# Side-chain swaps in a nanobody designed against SoxS

The starting design is a nanobody (VHH) of 113 residues that has no reliably predicted position on its target, the SoxS protein. All structures here are computed, and every effect on binding is a judgement drawn from a modelled interface rather than a measurement.

Target sequence: MRRRCLPLLAALAAPRARAEEAVASFVMLERHDCPWCRRWLREVGEPAWNGSDLGRRAPLRRVDVAQDLPEDLRHLTAWRFTPTFVLFANGREVGRIIGYQADYFFWQQAEALLARLPPDSNRRDAR

Starting nanobody: DVQLQASGGGSVQAGGSLRLSCVASQNLSSRWFLGWYRQVPGSQRERVALIYREITSYAGSVEGRFTISRDNAKNSIYLQMNNLKPEDSAVYYCRAMSGSEYWGQGTQVTVSS

A model of the two together, with the target as the first chain:
């Protein structure tokens, strides 16, 4: 008989009150004069992202890299191409999608990237 | 080579509902990128909804009113459209993508005020 309690815990202690406050955001580093940024906006776009299962977990935040970066992103480095999408969770970078080629590649990359987040508090057990 | 047959369009009054269906000539797996698009004359075809594996996404104008779903056993995808508005009037096309791109022939939705 297998005891599945992998757990943990507990431990964690999961400070109960914060389980659903794991905050993620999906930062799009863009420029106004970037053709691939405009193509992403046309073919995917902010409403479609924010209305997706992925976007509800990590809402889009658009950042124009031609301006000073917001203070909470001032340490962000190493973008050479726009668009670049950076997934943050709890203030830490989880990973990136560099550039845009086509909508289906983008969605595949985004799914893989968000799979690195902790399970959503809304849980998939209802599926 | 996949053929897609869209159906379920028609005329309804604002506030009404319609359910669009799209049947594929071959099996579709969860790895297929599936979607519904719509087009009014003179405009580019615009994405309404997509489904890929467990991911769904909707255009902002239809969020909360439209639901995309699939039935892999019937090689079908669906678009349930509730609380329809006149601006939803368009020809609706289904799209299936897995390396190659396939489009249905379209089904007309007309919503009268």

Residues are numbered sequentially along each chain, not by an antibody scheme. Each step alters the nanobody and is compared with the incumbent, the best design up to that point.

## R53K

Binder R53 lies in CDR2 and, with the nanobody unplaced, has no assignable contacts. Swapping it for lysine leaves predicted affinity about the same. The positive charge is preserved, the placement remains uncertain, and the starting design stays the incumbent.

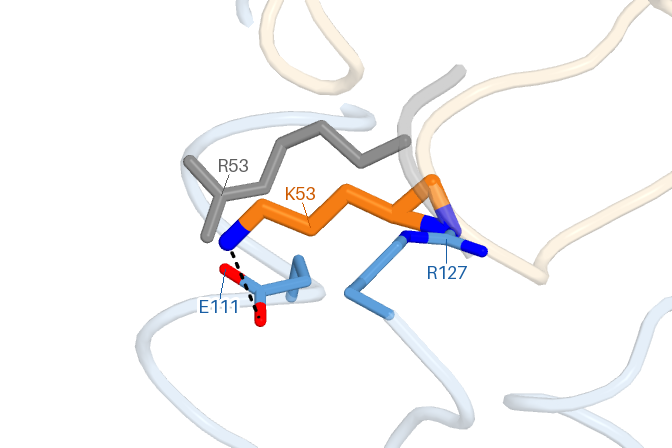
R53K near target E111 and R127, with the old side chain gray, the new one orange and target residues blue. These views use one predicted model apiece and draw its polar contacts as dashes; the discussion ignores those that don't recur across predictions.

## Y52L/T56H

Binder Y52 and T56, also in CDR2, likewise have no defined partners. Swapping both gives a better predicted binder, which becomes the incumbent. The nanobody now has a definite position: L52 rests against target W107 and Q108, while H56 hydrogen-bonds to target D53 through both backbone and side chain. Nonpolar packing and directional bonds plausibly anchor the loop together, but their contributions cannot be separated.

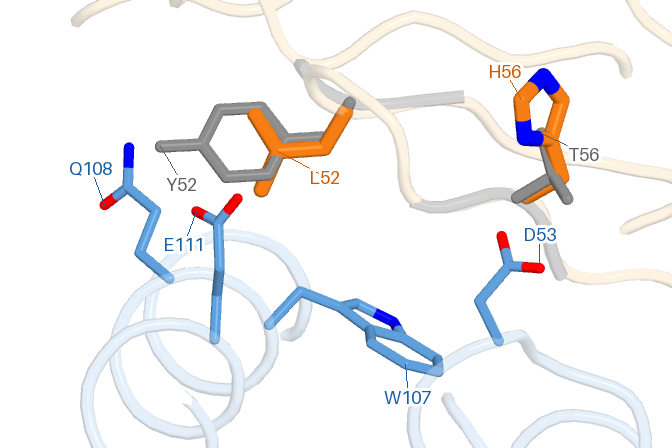
Y52L/T56H with target D53, W107, Q108 and E111.

## L52T

Threonine replaces the leucine that lies against target W107 and Q108. Computed binding is essentially unchanged, and leucine stays. T52 and the backbone of binder E54 form hydrogen bonds to target E111, while binder R53 stops packing against it. The new polar contacts seem to offset the lost packing.

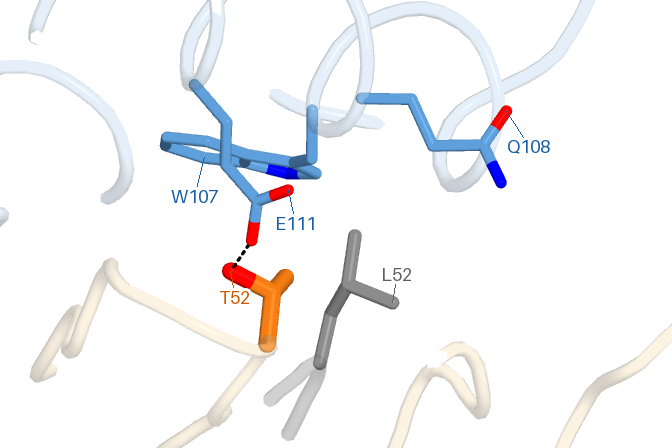
L52T with target W107, Q108 and E111.

## E54S

Binder E54, in CDR2, only grazes target D53. With serine in its place, predicted affinity holds level, and the swap is not kept. S54 brushes target D53 and E111, suggesting a position too peripheral for its charge to matter much.

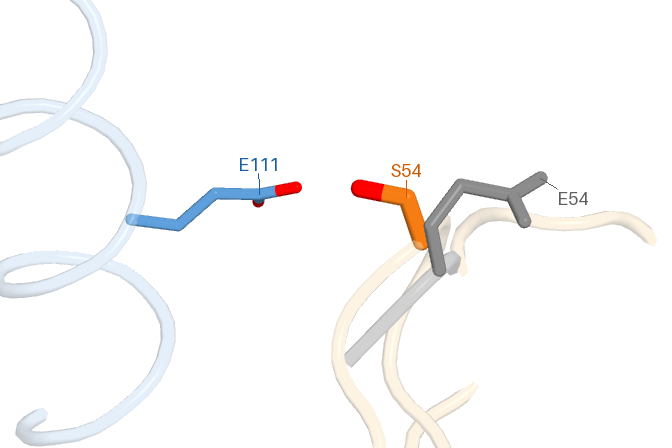
E54S beside target E111.

## M97V

In CDR3, binder M97 lies against target Y104. The swap to valine is predicted to stabilize the complex and is carried forward. V97 meets the same tyrosine, so the contacts alone do not explain the gain. A short, branched side chain may pack there with less flexibility to surrender.

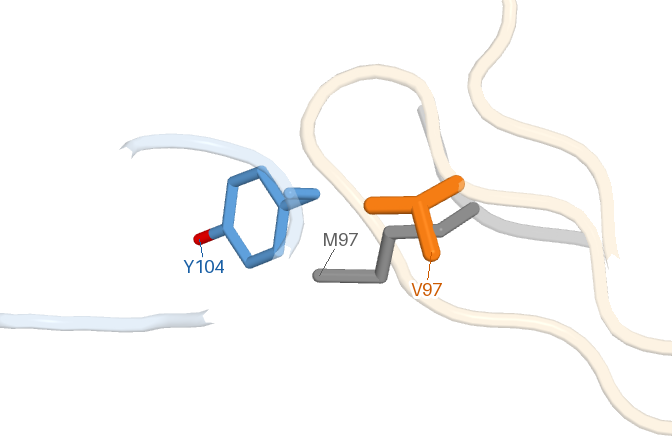
M97V beside target Y104.

## R95E

Binder R95, in CDR3, forms a salt bridge with target D103. Glutamate here brings a large predicted loss and is discarded. The nanobody no longer has a reliable placement, probably because the swap removes an attraction and sets one carboxylate against another.

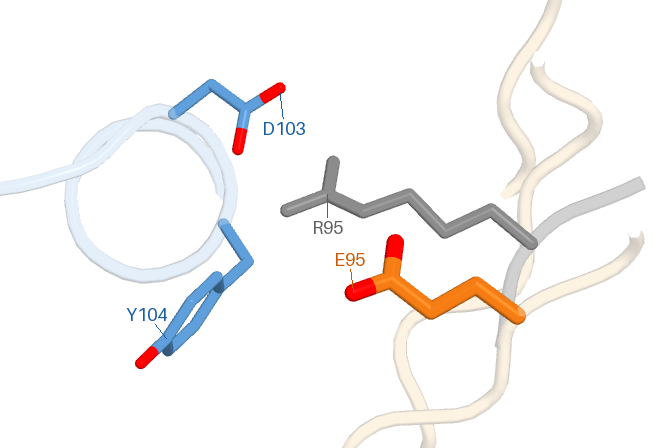
R95E with target D103 and Y104.

## S57T/Y58W

In CDR2, binder S57 hydrogen-bonds to the backbone of target A48 and nestles against target S52 and W107; binder Y58 skims target P47 and A48. With both residues enlarged, computed binding goes down, and neither swap is kept. T57 preserves the serine's contacts, and W58 only lightly meets target A48, G51 and R56. Added bulk may be responsible, but the contacts single out neither swap.

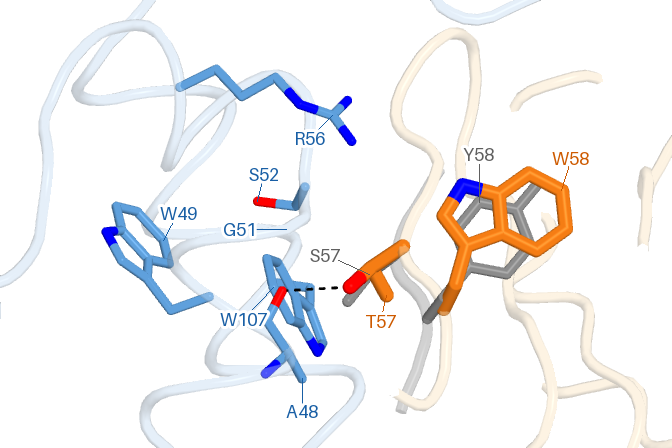
S57T/Y58W with target A48, W49, G51, S52, R56 and W107.

## Y58R

Binder Y58, with its light touch on target P47 and A48, now changes alone. The arginine variant is a poorer predicted binder, so tyrosine remains. R58 sits close to target R56, and repulsion between their positive charges may contribute.

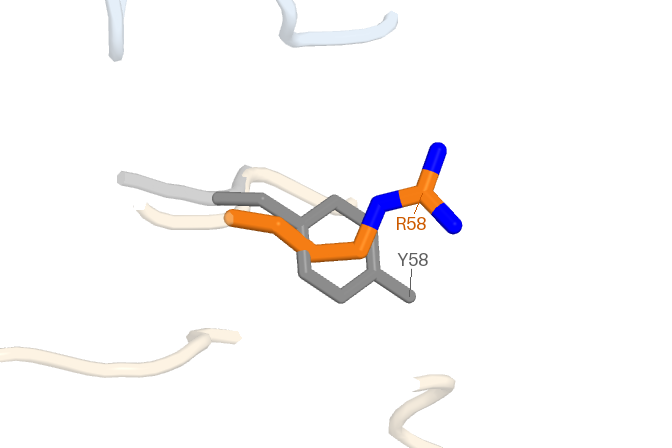
Y58R, with no target residue near enough to be drawn.

## F33M/S57D

Binder F33, in CDR1, packs against target Y104 and W107, while binder S57 bonds to the backbone of target A48 and touches target S52 and W107. Predicted affinity falls steeply when both are swapped, and the incumbent stands. The nanobody's position becomes uncertain. An aromatic contact and a hydrogen-bond donor have gone together, so neither can take the blame alone.

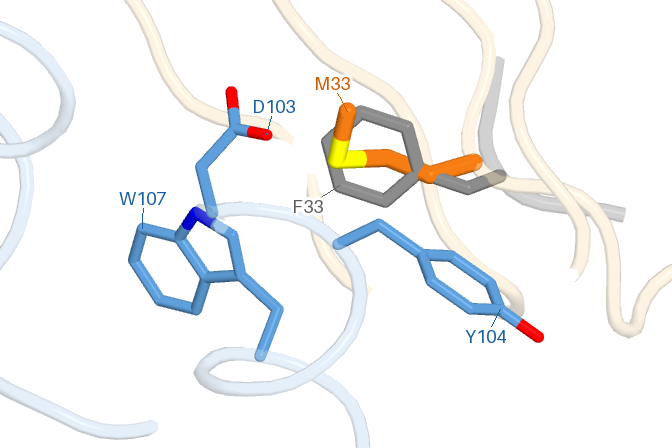
F33M with target D103, Y104 and W107.

## S57D

Aspartate alone now replaces binder S57, removing the hydroxyl that bonds to target A48. This is predicted to destabilize the complex and is dropped. D57 still touches A48 but makes no hydrogen bond, as expected of a carboxylate that cannot donate to a backbone carbonyl. The loss is smaller than with F33M/S57D, implying that methionine adds to the damage in that pair.

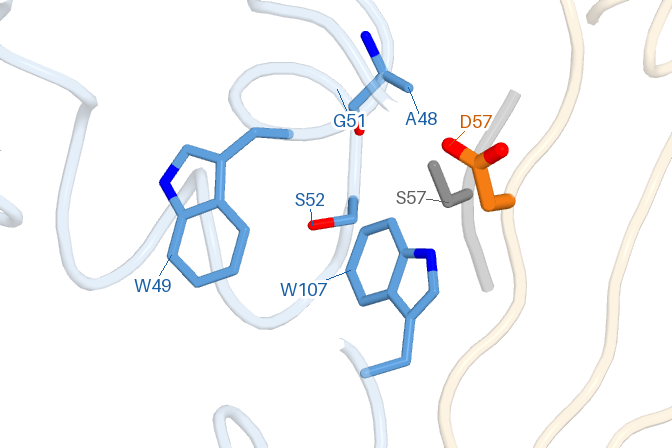
S57D with target A48, W49, G51, S52 and W107.

## Y58K

Lysine takes the place of binder Y58 at the fringe of target P47 and A48. Computed binding goes down, and tyrosine is retained. K58 finds no lasting partner on the target. Both long, positive side chains have now done worse, perhaps because of their charge, perhaps because the tyrosine ring helps support the loop.

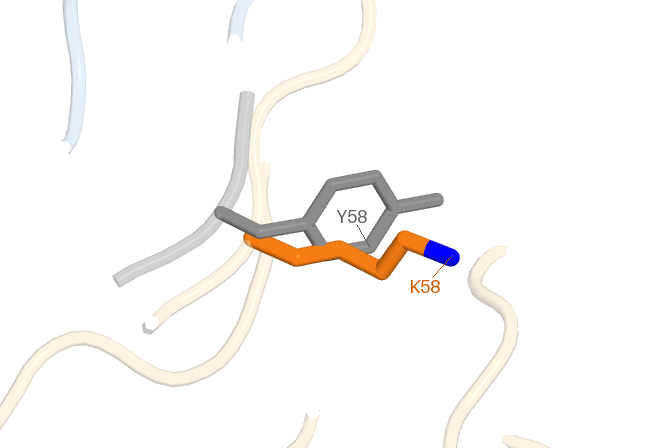
Y58K, with no target residue within drawing range.

## S57I

Binder S57, which both bonds to target A48 and packs against target S52 and W107, becomes isoleucine. The result is a predicted loss, and serine stays. I57 touches the same residues without the hydrogen bond, and binder L50 loses its contact with target W107. The larger side chain may be crowding its neighbours.

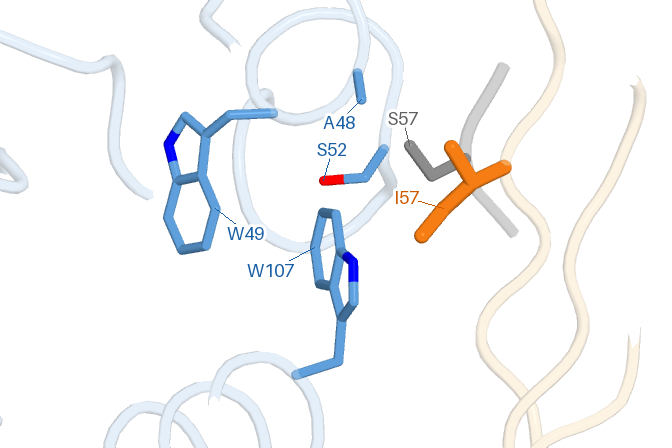
S57I with target A48, W49, S52 and W107.

## F33I

Isoleucine replaces binder F33, whose ring lies against target Y104 and W107. The variant is a far poorer predicted binder and is set aside. No dependable placement remains, which suggests that being hydrophobic is not sufficient at this position.

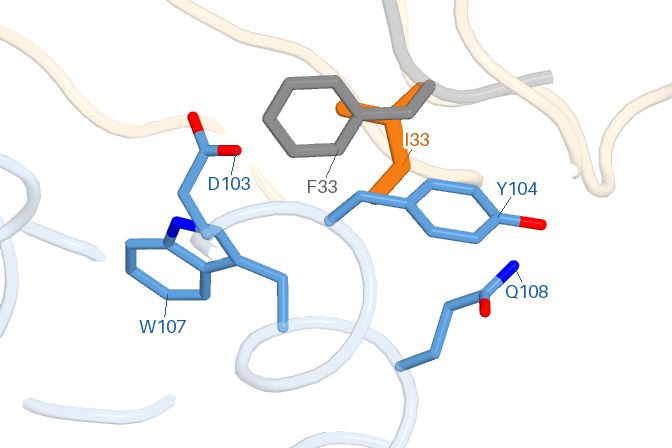
F33I with target D103, Y104, W107 and Q108.

## I55M

Binder I55, in CDR2, contacts target L54, W107 and E111. With methionine, predicted affinity rises, and this design becomes the incumbent. M55 keeps L54 and W107 but leaves E111. Its flexible, unbranched chain may settle more easily against the nonpolar pair, away from the charged glutamate.

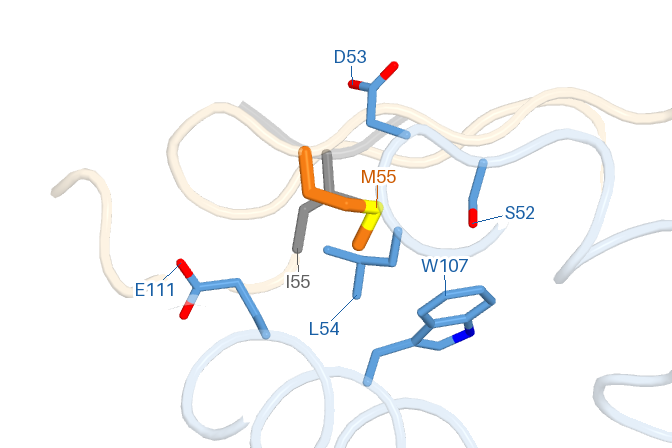
I55M with target S52, D53, L54, W107 and E111.

## M55H

Histidine next replaces binder M55 against target L54 and W107. Computed binding drops sharply, so methionine stays. H55 touches L54 and E111 but not W107. Isoleucine and methionine both reach that tryptophan, and a rigid, polar ring appears ill suited to the patch.

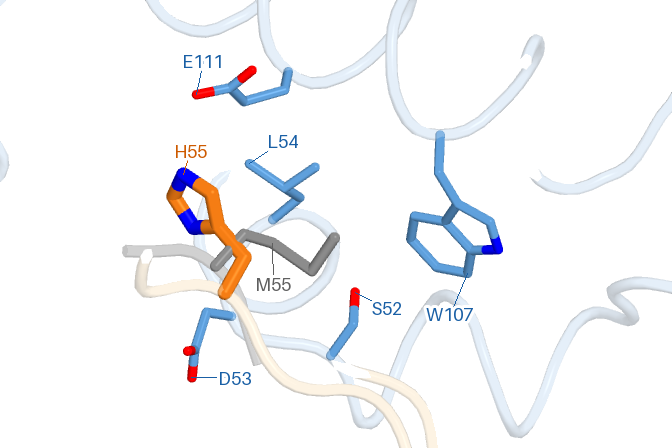
M55H with target S52, D53, L54, W107 and E111.

## S57A

In the current incumbent, binder S57 bonds to the backbone of target A48 and packs against target S52. Trimming it to alanine is predicted to destabilize the complex, and the swap is not adopted. A57 retains only the S52 contact, and binder H56 loses its side-chain hydrogen bond to target D53. Since alanine adds no bulk, the hydroxyl itself seems useful, possibly also in positioning the adjacent histidine.

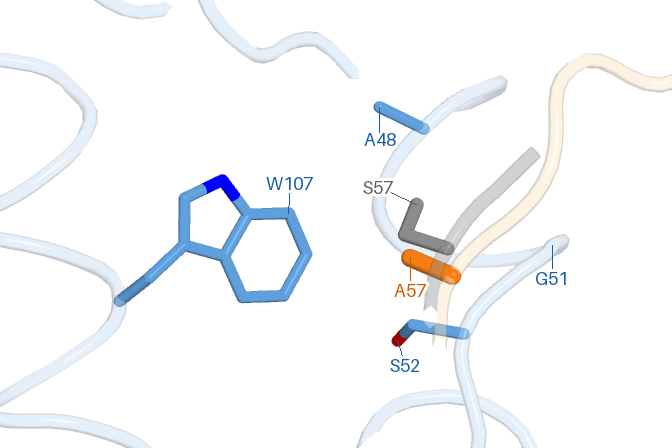
S57A with target A48, G51, S52 and W107.

## S57N/G99N

Asparagine replaces both binder S57, the partner of target A48 and S52, and binder G99, a CDR3 residue just within reach of target Y104. Predicted affinity falls, leaving the incumbent in place. N57 keeps the serine's contacts, hydrogen bond included, whereas N99 has no persistent partner. The cause could be extra size at 57 or the loss of glycine's backbone freedom at 99.

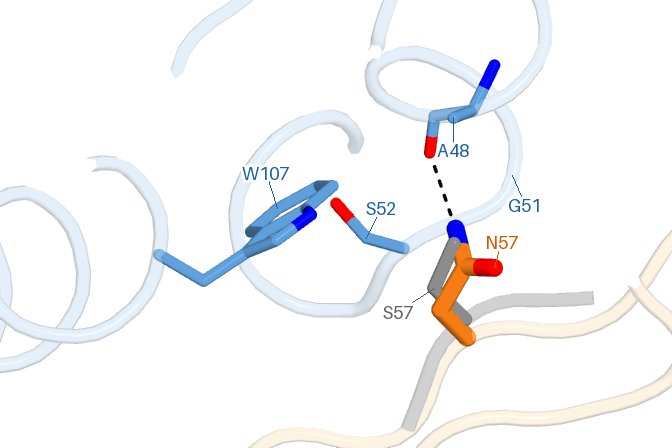
S57N with target A48, G51, S52 and W107.

## F33Y

This swap adds a hydroxyl to binder F33 where it meets target Y104 and W107. It produces a predicted loss and is not kept. Y33 has the same partners, so the contacts offer no clear explanation; the hydroxyl may be awkward to accommodate.

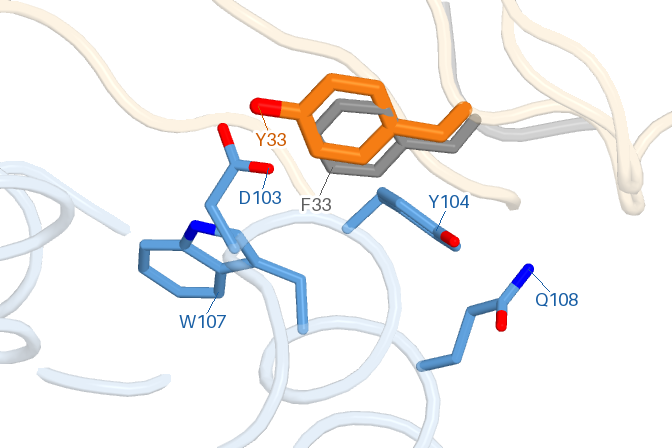
F33Y with target D103, Y104, W107 and Q108.

## F33V

Valine replaces the ring of binder F33 against target Y104 and W107. This is a far better predicted binder and becomes the incumbent. V33 touches only Y104, but new backbone hydrogen bonds link binder R31 to target Q108 and binder G99 to target Y104. The smaller side chain may let CDR1 and CDR3 approach more closely. The contacts do not explain why the similar isoleucine fares so badly, although that swap precedes I55M and so has a different background.

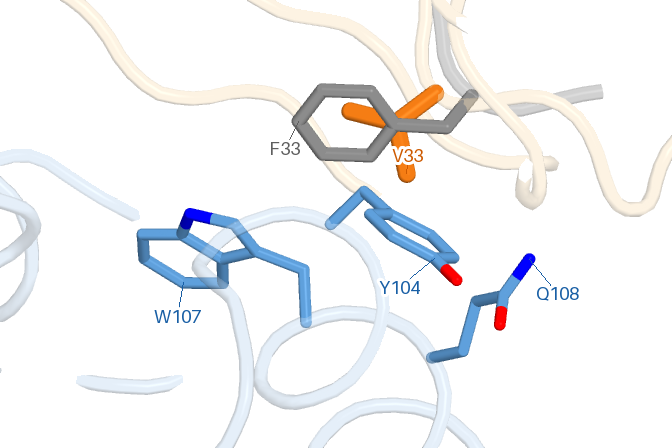
F33V with target Y104, W107 and Q108.

## The resulting design

The best design overall carries F33V/Y52L/I55M/T56H/M97V. It is a far better predicted binder than the start, and its interface is modelled with confidence.

Final nanobody: DVQLQASGGGSVQAGGSLRLSCVASQNLSSRWVLGWYRQVPGSQRERVALILREMHSYAGSVEGRFTISRDNAKNSIYLQMNNLKPEDSAVYYCRAVSGSEYWGQGTQVTVSS

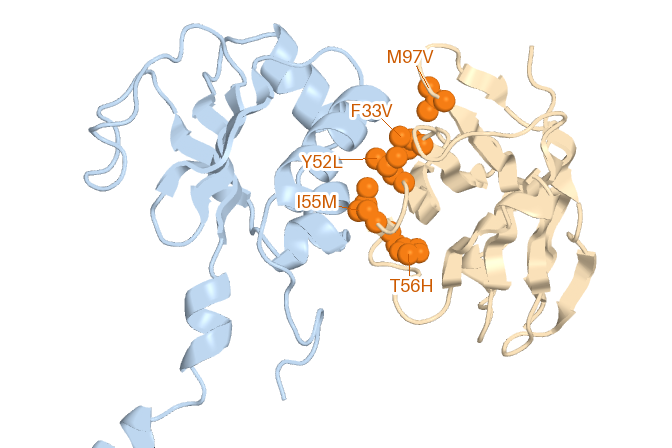
The whole final complex, with the target pale blue, the binder pale orange and the side chains that differ from the start as orange spheres.

## What SoxS asks of a binder

The predictions favor nonpolar side chains of particular shapes around a largely helical site. Target Y104 is best met by valines at binder positions 33 and 97, and target W107 is covered by binder L50, L52 and M55, with the methionine also reaching target L54. Position 52 is more forgiving, since threonine does about as well as leucine, and position 54 accepts serine or glutamate.

Polar contacts complete the interface. The predictions favor arginine at binder position 95, opposite target D103, and the small hydroxyl of serine at 57, bonded to the backbone of target A48. Binder H56 bonds to target D53, though it is never tested apart from L52. Tyrosine is preferred at 58, where the final model pairs its backbone with that of target G51. That model also has salt bridges from binder R53 to target E111 and from binder E63 to target R56, and hydrogen bonds from binder R31 and S98 to target Q108 and from binder G99 to target Y104.

The predictions argue against a negative charge at binder position 95, histidine at 55, arginine or lysine at 58, and aspartate, isoleucine or alanine at 57. At position 33 they disfavor isoleucine and tyrosine, and probably methionine, so the preference there appears to be for valine specifically and not for hydrophobic residues in general.